# Mutating a minibinder against a bacterial polyketide cyclase

Target, a bacterial polyketide cyclase: MNKIAVAMGMTVLTFLPGFASGQMDASTLTKSPLGAAALEFLDLGLNQKKVDEAIDKYLAPPYTQHNPQVPDGIEGARAALTGLLKQLPGWHYDFKRVLVDGDFVTIHSHVTTGSGDRGMAVVDIFRAENGKFVEHWDVVQPVPESAANENTMF

Starting binder: DKELIKKYMKENPDMALVGQVFDRLKRYLTEEERDELYEYLRNGDYDAFSEKFRELYEKHILK

Predicted complex (target, then binder):
Amino acid sequence: MNKIAVAMGMTVLTFLPGFASGQMDASTLTKSPLGAAALEFLDLGLNQKKVDEAIDKYLAPPYTQHNPQVPDGIEGARAALTGLLKQLPGWHYDFKRVLVDGDFVTIHSHVTTGSGDRGMAVVDIFRAENGKFVEHWDVVQPVPESAANENTMF
Amino acid sequence: DKELIKKYMKENPDMALVGQVFDRLKRYLTEEERDELYEYLRNGDYDAFSEKFRELYEKHILK
């Protein structure tokens, strides 16, 4: 039983050729391939402003949307994300933690929209099928001017 | 007011996520600034709304 499969299982985690210095390194946040894929979707799409590429790579129909302000499906997401970046090109995710349970990925982030912005705490939840995300939820809470403690929301 | 924003987002689905950010901005607007934004919405002048929105966002959020 333990033989050539173990040698083949000695899989070198090879970084794909063409990784740019600006690409995210998910290894500090998660060891889950699904966790890494969700992070890359948000980073490629929103931080690197490559919405179409991120959608094509990481999302699949039906992409059921639970944010009540976003139209359902892949094209609803495309319109909403493209429109967001047109209005607020400074939109930036600073990823804080990733939790993975089965097919669900939860990402807790500090999102800002430019210099001086206190930002928002954002929780994104994705459900995967066949390695692609087919369902999305989120929760958003603005960072207030003052707080009852000094721990931050992150 | 909410009906004007809802109509705007329905007619401009590419602005859907901007609505969440607009709710943040509204808390900082003067009455005059808010009235100007809503006047653009009432008139269907969505280009003017978007331009003024970005101006006010820079003023109040991106200090």

Every structure and effect described here came from computing and comparing modelled interfaces, not from measurement.

## Step 1: L to A at position 62

Binder L62, in helix 4, rested against target G114. Shortening it to alanine was disfavored by the calculation, so the starting design remained the parent, the best design so far. The variant could not be placed reliably, perhaps because the helix end had lost some packing.

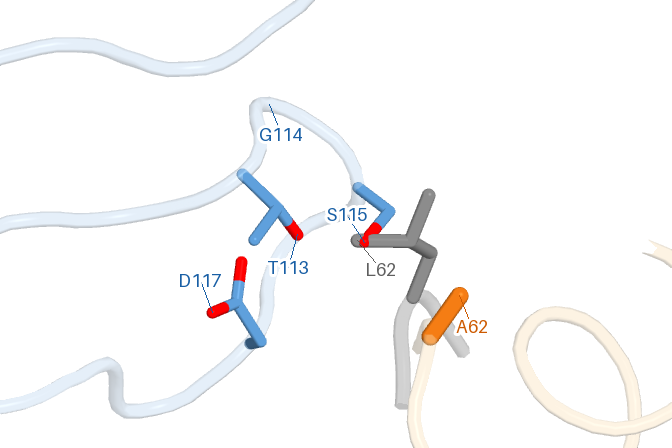
L to A at position 62 near target T113, G114 and S115, with the old side chain gray, the new one orange and target residues blue. These views use one predicted model apiece and draw its polar contacts as dashes; the text follows the consensus of the predictions, so the two can differ.

## Step 2: Q to M at position 20, S to D at 50

Binder Q20 (helix 2) made a backbone hydrogen bond with target Q69, while S50 (helix 4) only grazed target Q87. The modelled interface improved, and this variant became the parent.

M20 lay against target Q69 and V140, and D50 formed a backbone hydrogen bond with target Q87. Binder F53 also replaced M15 against that glutamine. Either the added nonpolar contact or the new bond could explain the gain.

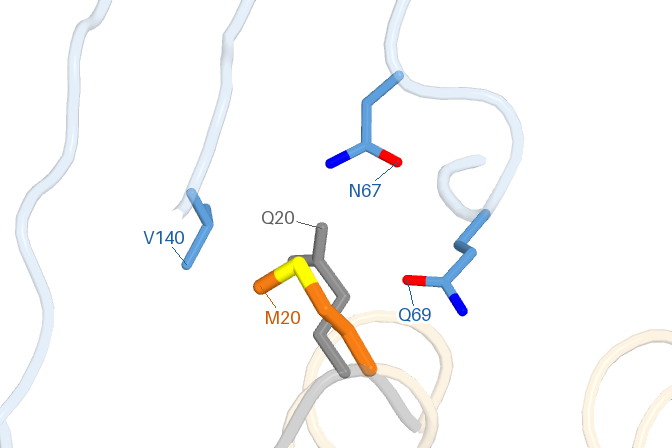
Q to M at position 20, with target N67, Q69 and V140.

## Step 3: M to F at position 15, F to L at 53

Binder M15, in a loop, brushed target G83, and F53 (helix 4) leaned on target Q87. Predicted binding was greatly reduced, and no dependable pose emerged. Leucine may be a poor substitute for the flat ring, although the loop mutation could also be responsible.

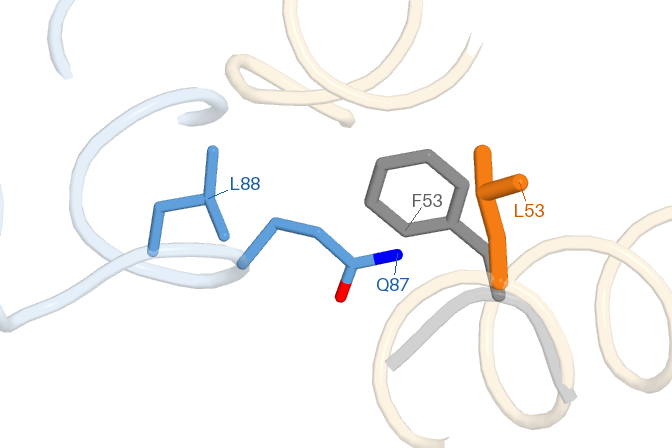
F to L at position 53, overlaid on the parent's pose beside target Q87 and L88.

## Step 4: Y to W at position 57

Binder Y57 (helix 4) contacted target L88 and T113, hydrogen bonding to the latter. The tryptophan variant was a much better predicted binder and was carried forward.

W57 kept all these interactions, while binder F53 took over from V21 against target L88. The larger ring probably covered this patch more fully while still offering a hydrogen bond donor.

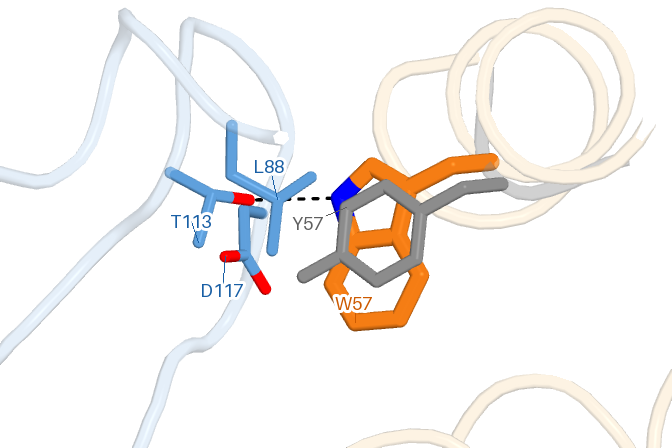
Y to W at position 57, with target L88, T113 and D117.

## Step 5: M to E at position 9, P to V at 13, F to V at 53, I to K at 61

Binder M9 (helix 1) touched target Q69, and loop residue P13 skimmed target P71 and A80. In helix 4, F53 covered target Q87 and L88, and I61 met target D117. Together the mutations were predicted to be strongly deleterious. The binding geometry became uncertain, plausibly because three hydrophobic contact residues had shrunk or become charged.

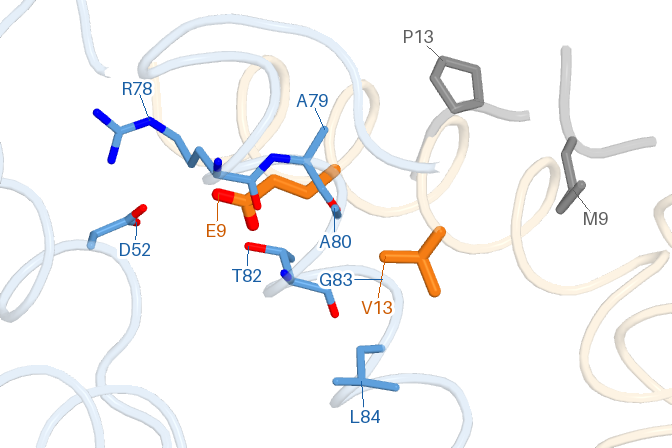
P to V at position 13 and M to E at 9, overlaid on the parent's pose near target A79, A80 and G83.

## Step 6: K to E at position 6, V to M at 18, V to F at 21, R to Y at 24

Binder K6 (helix 1) had no consistent partner. In helix 2, V18 touched target L84 and Q87, V21 touched target W91 and M120, and R24 lay on target M120 and P142 while forming a salt bridge with D117. The result was a poorer predicted binder.

M18 kept the same partners and F21 additionally reached target L84 and L88, but Y24 retained only target P142. Binder M9 and M20 also left target Q69. These losses, including the salt bridge, may have outweighed the extra packing.

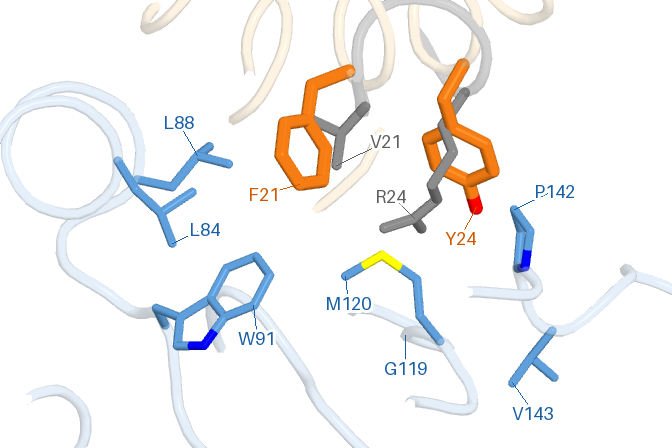
V to F at position 21 and R to Y at 24, with target L84, L88, W91, M120 and P142.

## Step 7: P to I at position 13, R to M at 27, D to N at 50, F to Q at 53

Binder P13 sat at the interface's edge, and R27 (helix 2) made no lasting contact. D50 and F53 both engaged target Q87, with F53 also on target L88. The calculation strongly disfavored the set and gave no trustworthy pose. Exchanging a ring for a polar amide beside a leucine is one possible cause.

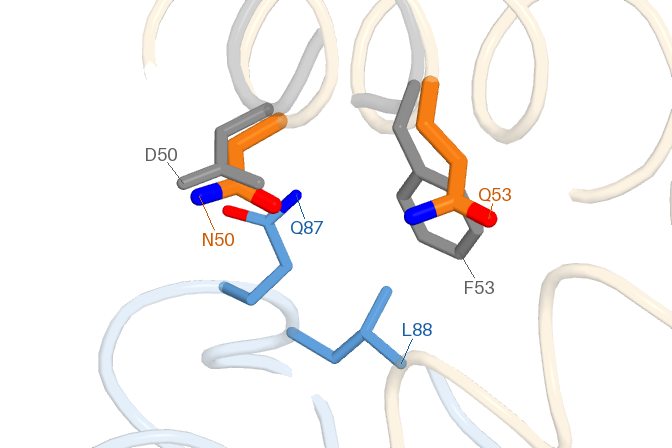
F to Q at position 53 and D to N at 50, overlaid on the parent's pose beside target Q87 and L88.

## Step 8: L to Y at position 17

Binder L17 (helix 2) nestled among target V70, A80 and L84. With tyrosine there, the modelled interface deteriorated sharply.

Y17 reached target L81 but left V70. Binder M15 regained target Q87, whereas F53 lost it and V18 lost target L84. In this parent, the bulkier ring apparently shifted neighboring contacts.

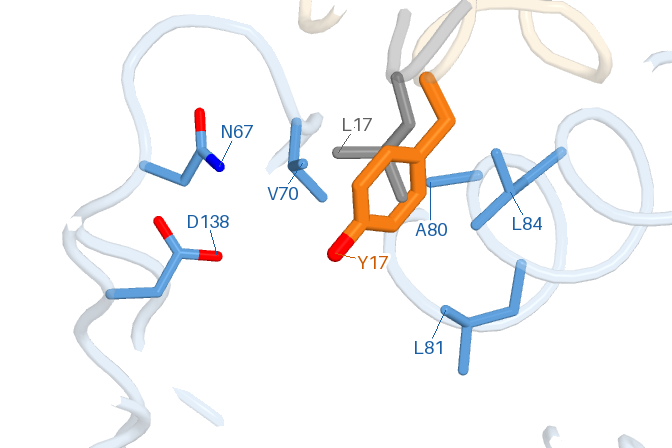
L to Y at position 17, with target V70, A80, L81 and L84.

## Step 9: L to Y at position 17, R to T at 54

Binder L17 occupied the same nonpolar patch, and R54 (helix 4) both packed against and hydrogen bonded to target Q87. Predicted binding fell steeply, leaving the pose unresolved. Tyrosine alone had already been disfavored, so the shorter threonine's contribution was unclear.

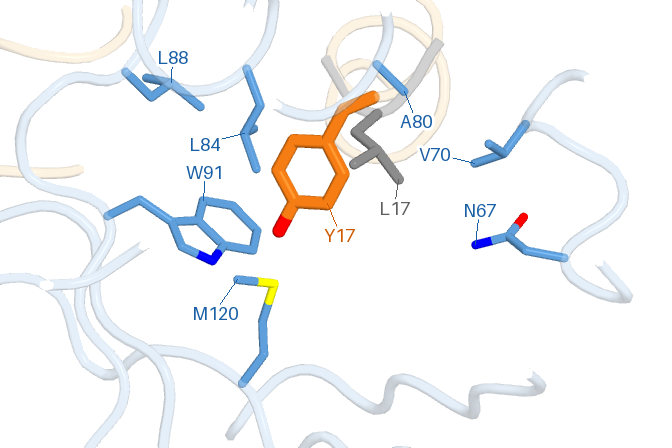
L to Y at position 17, overlaid on the parent's pose near target V70, A80 and L84.

## Step 10: D to E at position 14, L to Y at 17, K to V at 26, L to A at 62

Binder loop residue D14 touched target A79, L17 touched target V70, A80 and L84, and L62 touched target G114. K26 (helix 2) had no regular partner. The combination was predicted to be beneficial and became the parent.

E14 stayed on target A79, and Y17 added target L81 without giving up V70. Backbone hydrogen bonds joined binder A62 to target S115 and G116, and binder I61 to target D117. Binder M15 and A16 gained contacts, while V18 and V21 lost some.

Y17 and A62 had each been disfavored alone in earlier steps, so their effects evidently depended on context. Pairing the helix end with the target loop may have accommodated the ring, but no single mutation could be credited.

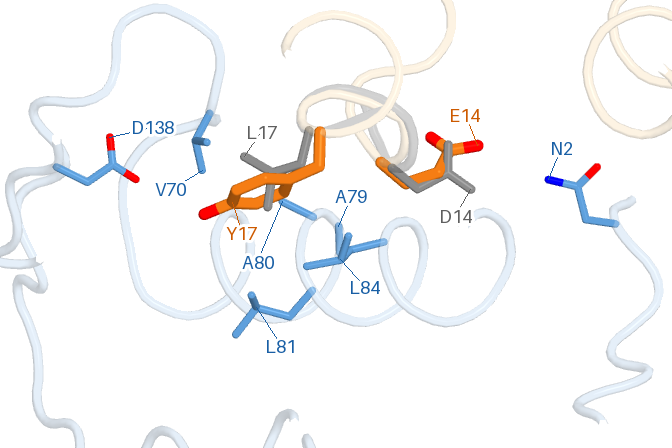
L to Y at position 17 and D to E at 14, with target V70, A79, A80, L81 and L84.

## Step 11: E to D at position 14, Y to F at 17, Y to R at 28, A to E at 62

Binder E14, Y17 and A62 held the contacts just described, and Y28 (helix 2) hydrogen bonded to target R118 and E145. Predicted binding was reduced.

D14 kept target A79, and F17 added target W91. E62 lay on target T113 and G114, keeping the backbone bond to G116 but not S115. Binder R28 sat close to target R118, so repulsion between positive charges probably contributed.

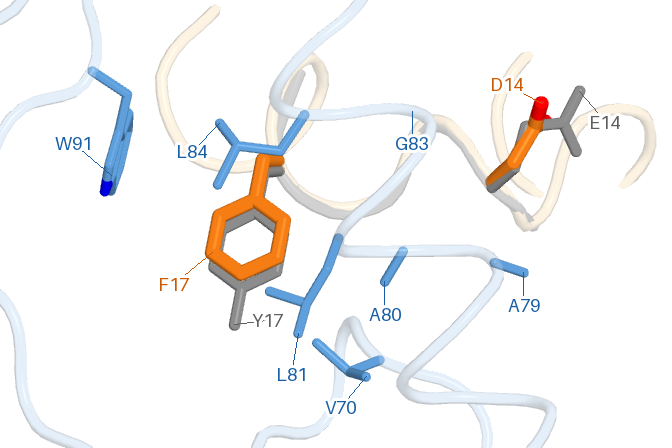
Y to F at position 17 and E to D at 14, with target V70, A79, L84 and W91.

## Step 12: M to S at position 9

Binder M9 extended from helix 1 to target Q69. This single mutation gave a far poorer predicted binder, with no well-defined placement. Serine was probably too short to supply methionine's packing, whether against the target or within the binder.

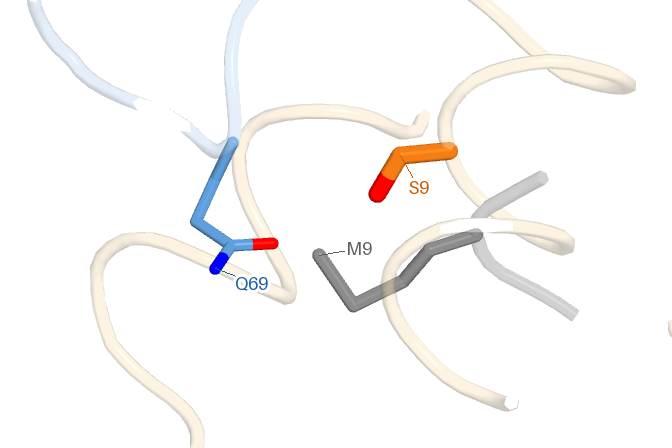
M to S at position 9, with target Q69.

## Step 13: A to E at position 16, Y to R at 28, D to H at 47, K to R at 63

Binder A16 (helix 2) abutted target V70, and Y28 bonded to target R118 and E145. D47 (helix 4) lacked a stable contact, and terminal K63 grazed target G116. The modelled interface deteriorated severely, and its geometry was unreliable. Likely liabilities were a charge against nonpolar target V70 and, again, arginine near target R118.

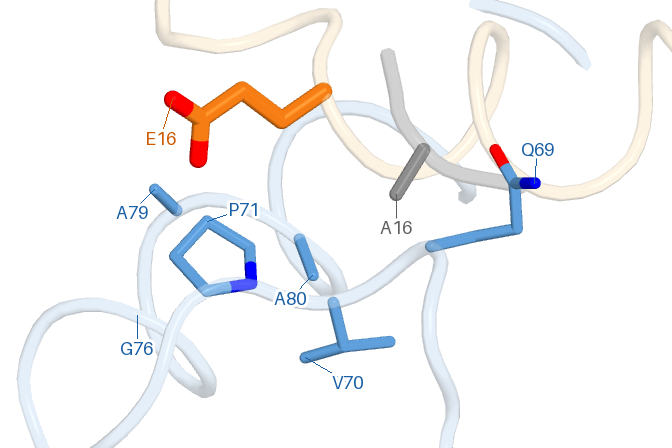
A to E at position 16, with target Q69, V70 and P71.

## Step 14: E to Q at position 14, M to E at 15, Y to F at 28, D to G at 47

Binder E14 and M15 touched target A79 and Q87 respectively, Y28 made its hydrogen bonds, and D47 had no firm partner. These mutations were heavily disfavored by the calculation. Without a credible pose the cause remained open, though phenylalanine lacks tyrosine's hydroxyl and glycine tends to weaken helices.

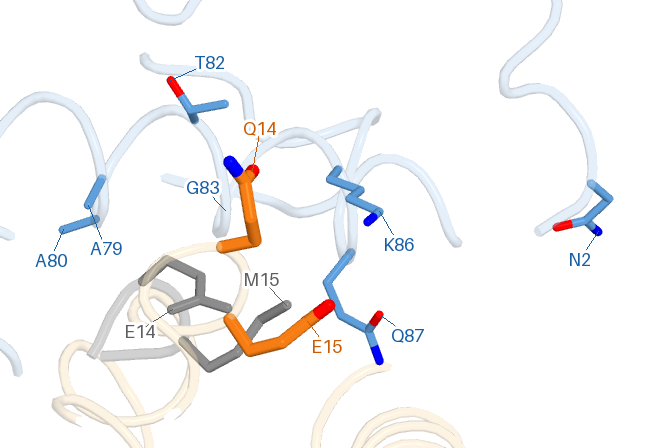
E to Q at position 14 and M to E at 15, with target A79, G83 and Q87.

## Step 15: M to F at position 20, W to Y at 57

Binder M20 spanned target Q69 and V140, and W57 covered target L88 and T113. The pair was predicted to be highly deleterious, and docking became uncertain. Reversing step 4 probably contributed, while the effect of a rigid ring at position 20 could not be separated.

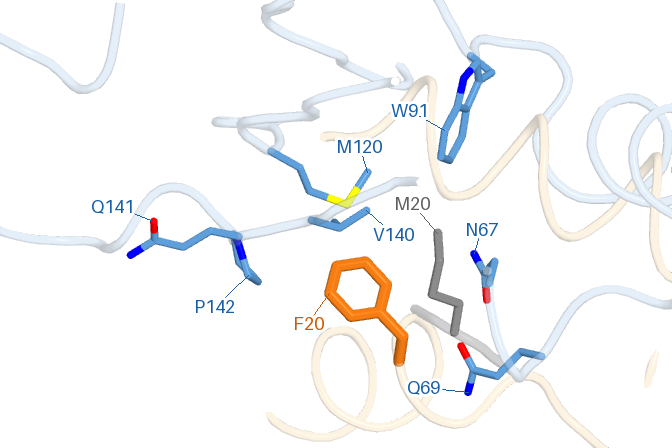
M to F at position 20, overlaid on the parent's pose near target Q69, M120 and V140.

## Step 16: E to R at position 14, Y to L at 17

Binder E14 rested on target A79, and Y17 on target V70, A80, L81 and L84. Predicted binding dropped substantially, with no settled pose. Leucine had served in earlier parents, so either the charge reversal hurt or this parent had come to depend on the ring.

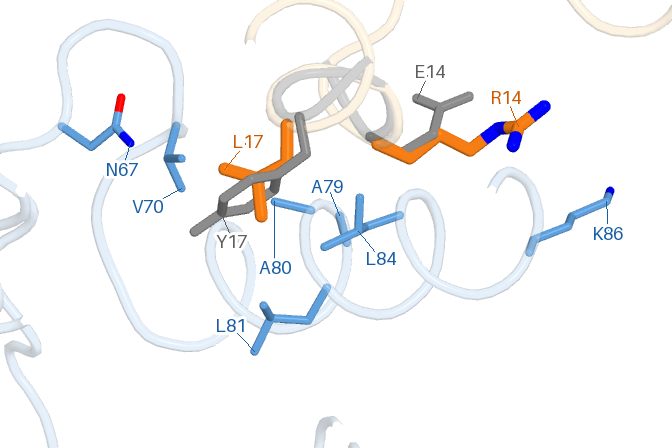
Y to L at position 17 and E to R at 14, with target V70, A79, L84 and K86.

## Step 17: Y to R at position 17, R to N at 24

Binder Y17 filled its nonpolar patch, while R24 paired with target D117 and touched target P142. The variant was a much poorer predicted binder whose contacts could not be assigned. It presumably put a charge among hydrophobic residues while also removing the salt bridge.

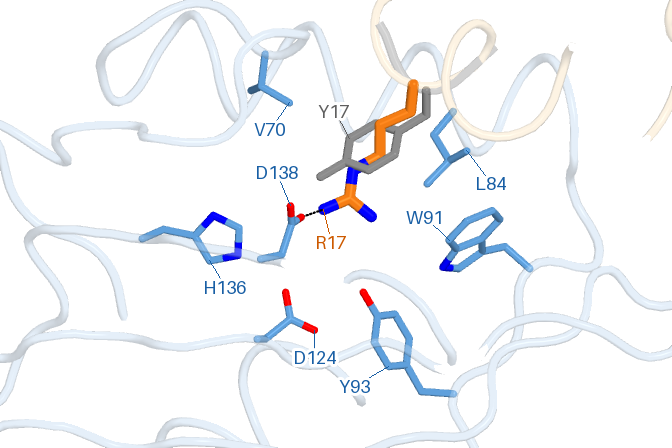
Y to R at position 17, with target V70, L84, W91 and D138.

## Step 18: F to S at position 53

Binder F53 lay across target Q87 and L88. Serine was strongly disfavored by the calculation and left the placement in doubt. This isolated mutation suggested that the ring's packing mattered, consistent with steps 3, 5 and 7.

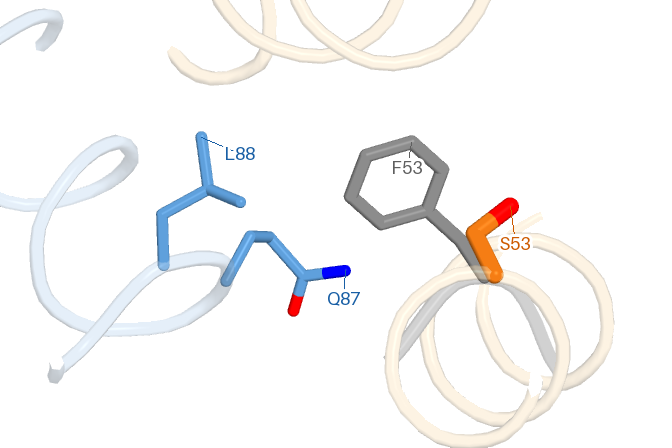
F to S at position 53, overlaid on the parent's pose beside target Q87 and L88.

## Step 19: V to I at position 21, F to I at 53

Binder V21 touched target M120, and F53 still covered target Q87 and L88. Predicted binding was greatly reduced, without a reliable pose. Hydrophobicity alone may not suffice at position 53, although extra bulk at 21 could also have interfered.

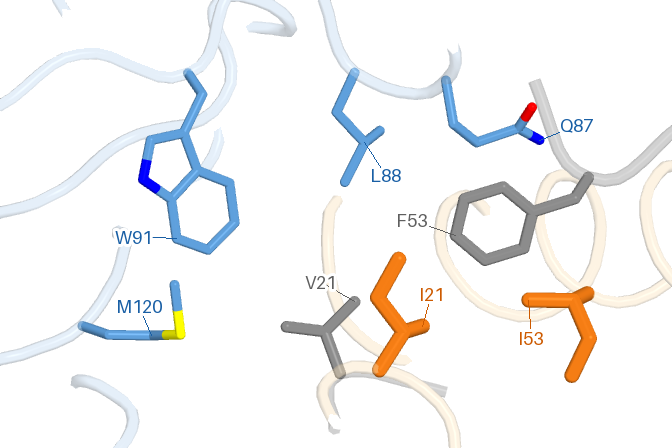
V to I at position 21 and F to I at 53, with target Q87, L88, W91 and M120.

## What the target wants from a binder

The best design was the one from step 10, a far better predicted binder than the start. It carried E14, Y17, M20, V26, D50, W57 and A62.

Final binder: DKELIKKYMKENPEMAYVGMVFDRLVRYLTEEERDELYEYLRNGDYDAFDEKFRELWEKHIAK

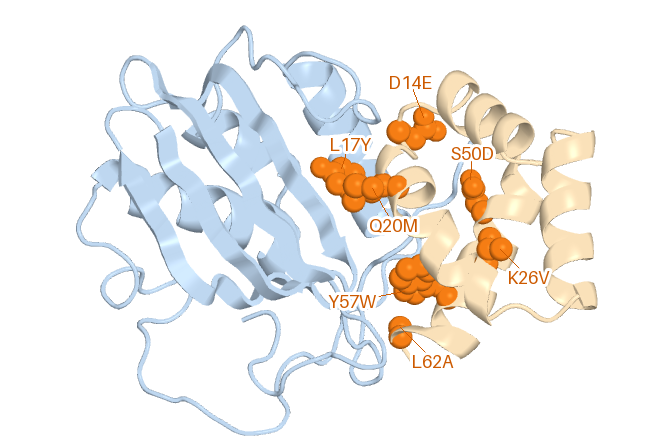
The final complex, with the target pale blue, the binder pale orange and side chains that differ from the start as orange spheres.

Along binder helix 2, the predictions favored nonpolar packing followed by polar anchors. Small A16 and a large, uncharged residue at 17 met the patch around target V70 and L84, with tyrosine favored only alongside the other step 10 mutations. Flexible M20 reached target Q69 and V140, and compact V21 met target M120. R24 supplied a positive charge for target D117, and Y28 hydrogen bonded to target R118 and E145. From helix 1, the long M9 was preferred to serine at target Q69.

Along helix 4, the predictions favored aromatic rings, with support from single mutations: F53 on target Q87 and L88, and W57 on target L88 and T113. Binder D50 and R54 added hydrogen bonds to target Q87, and the backbone of I61 and A62 paired with the target loop from S115 to D117.

The predictions argued against shrinking binder positions 9, 53 or 57. Less directly, since the evidence came from combined mutations, they disfavored charges at 16 or 17, arginine at 28 and loss of the salt bridge at 24.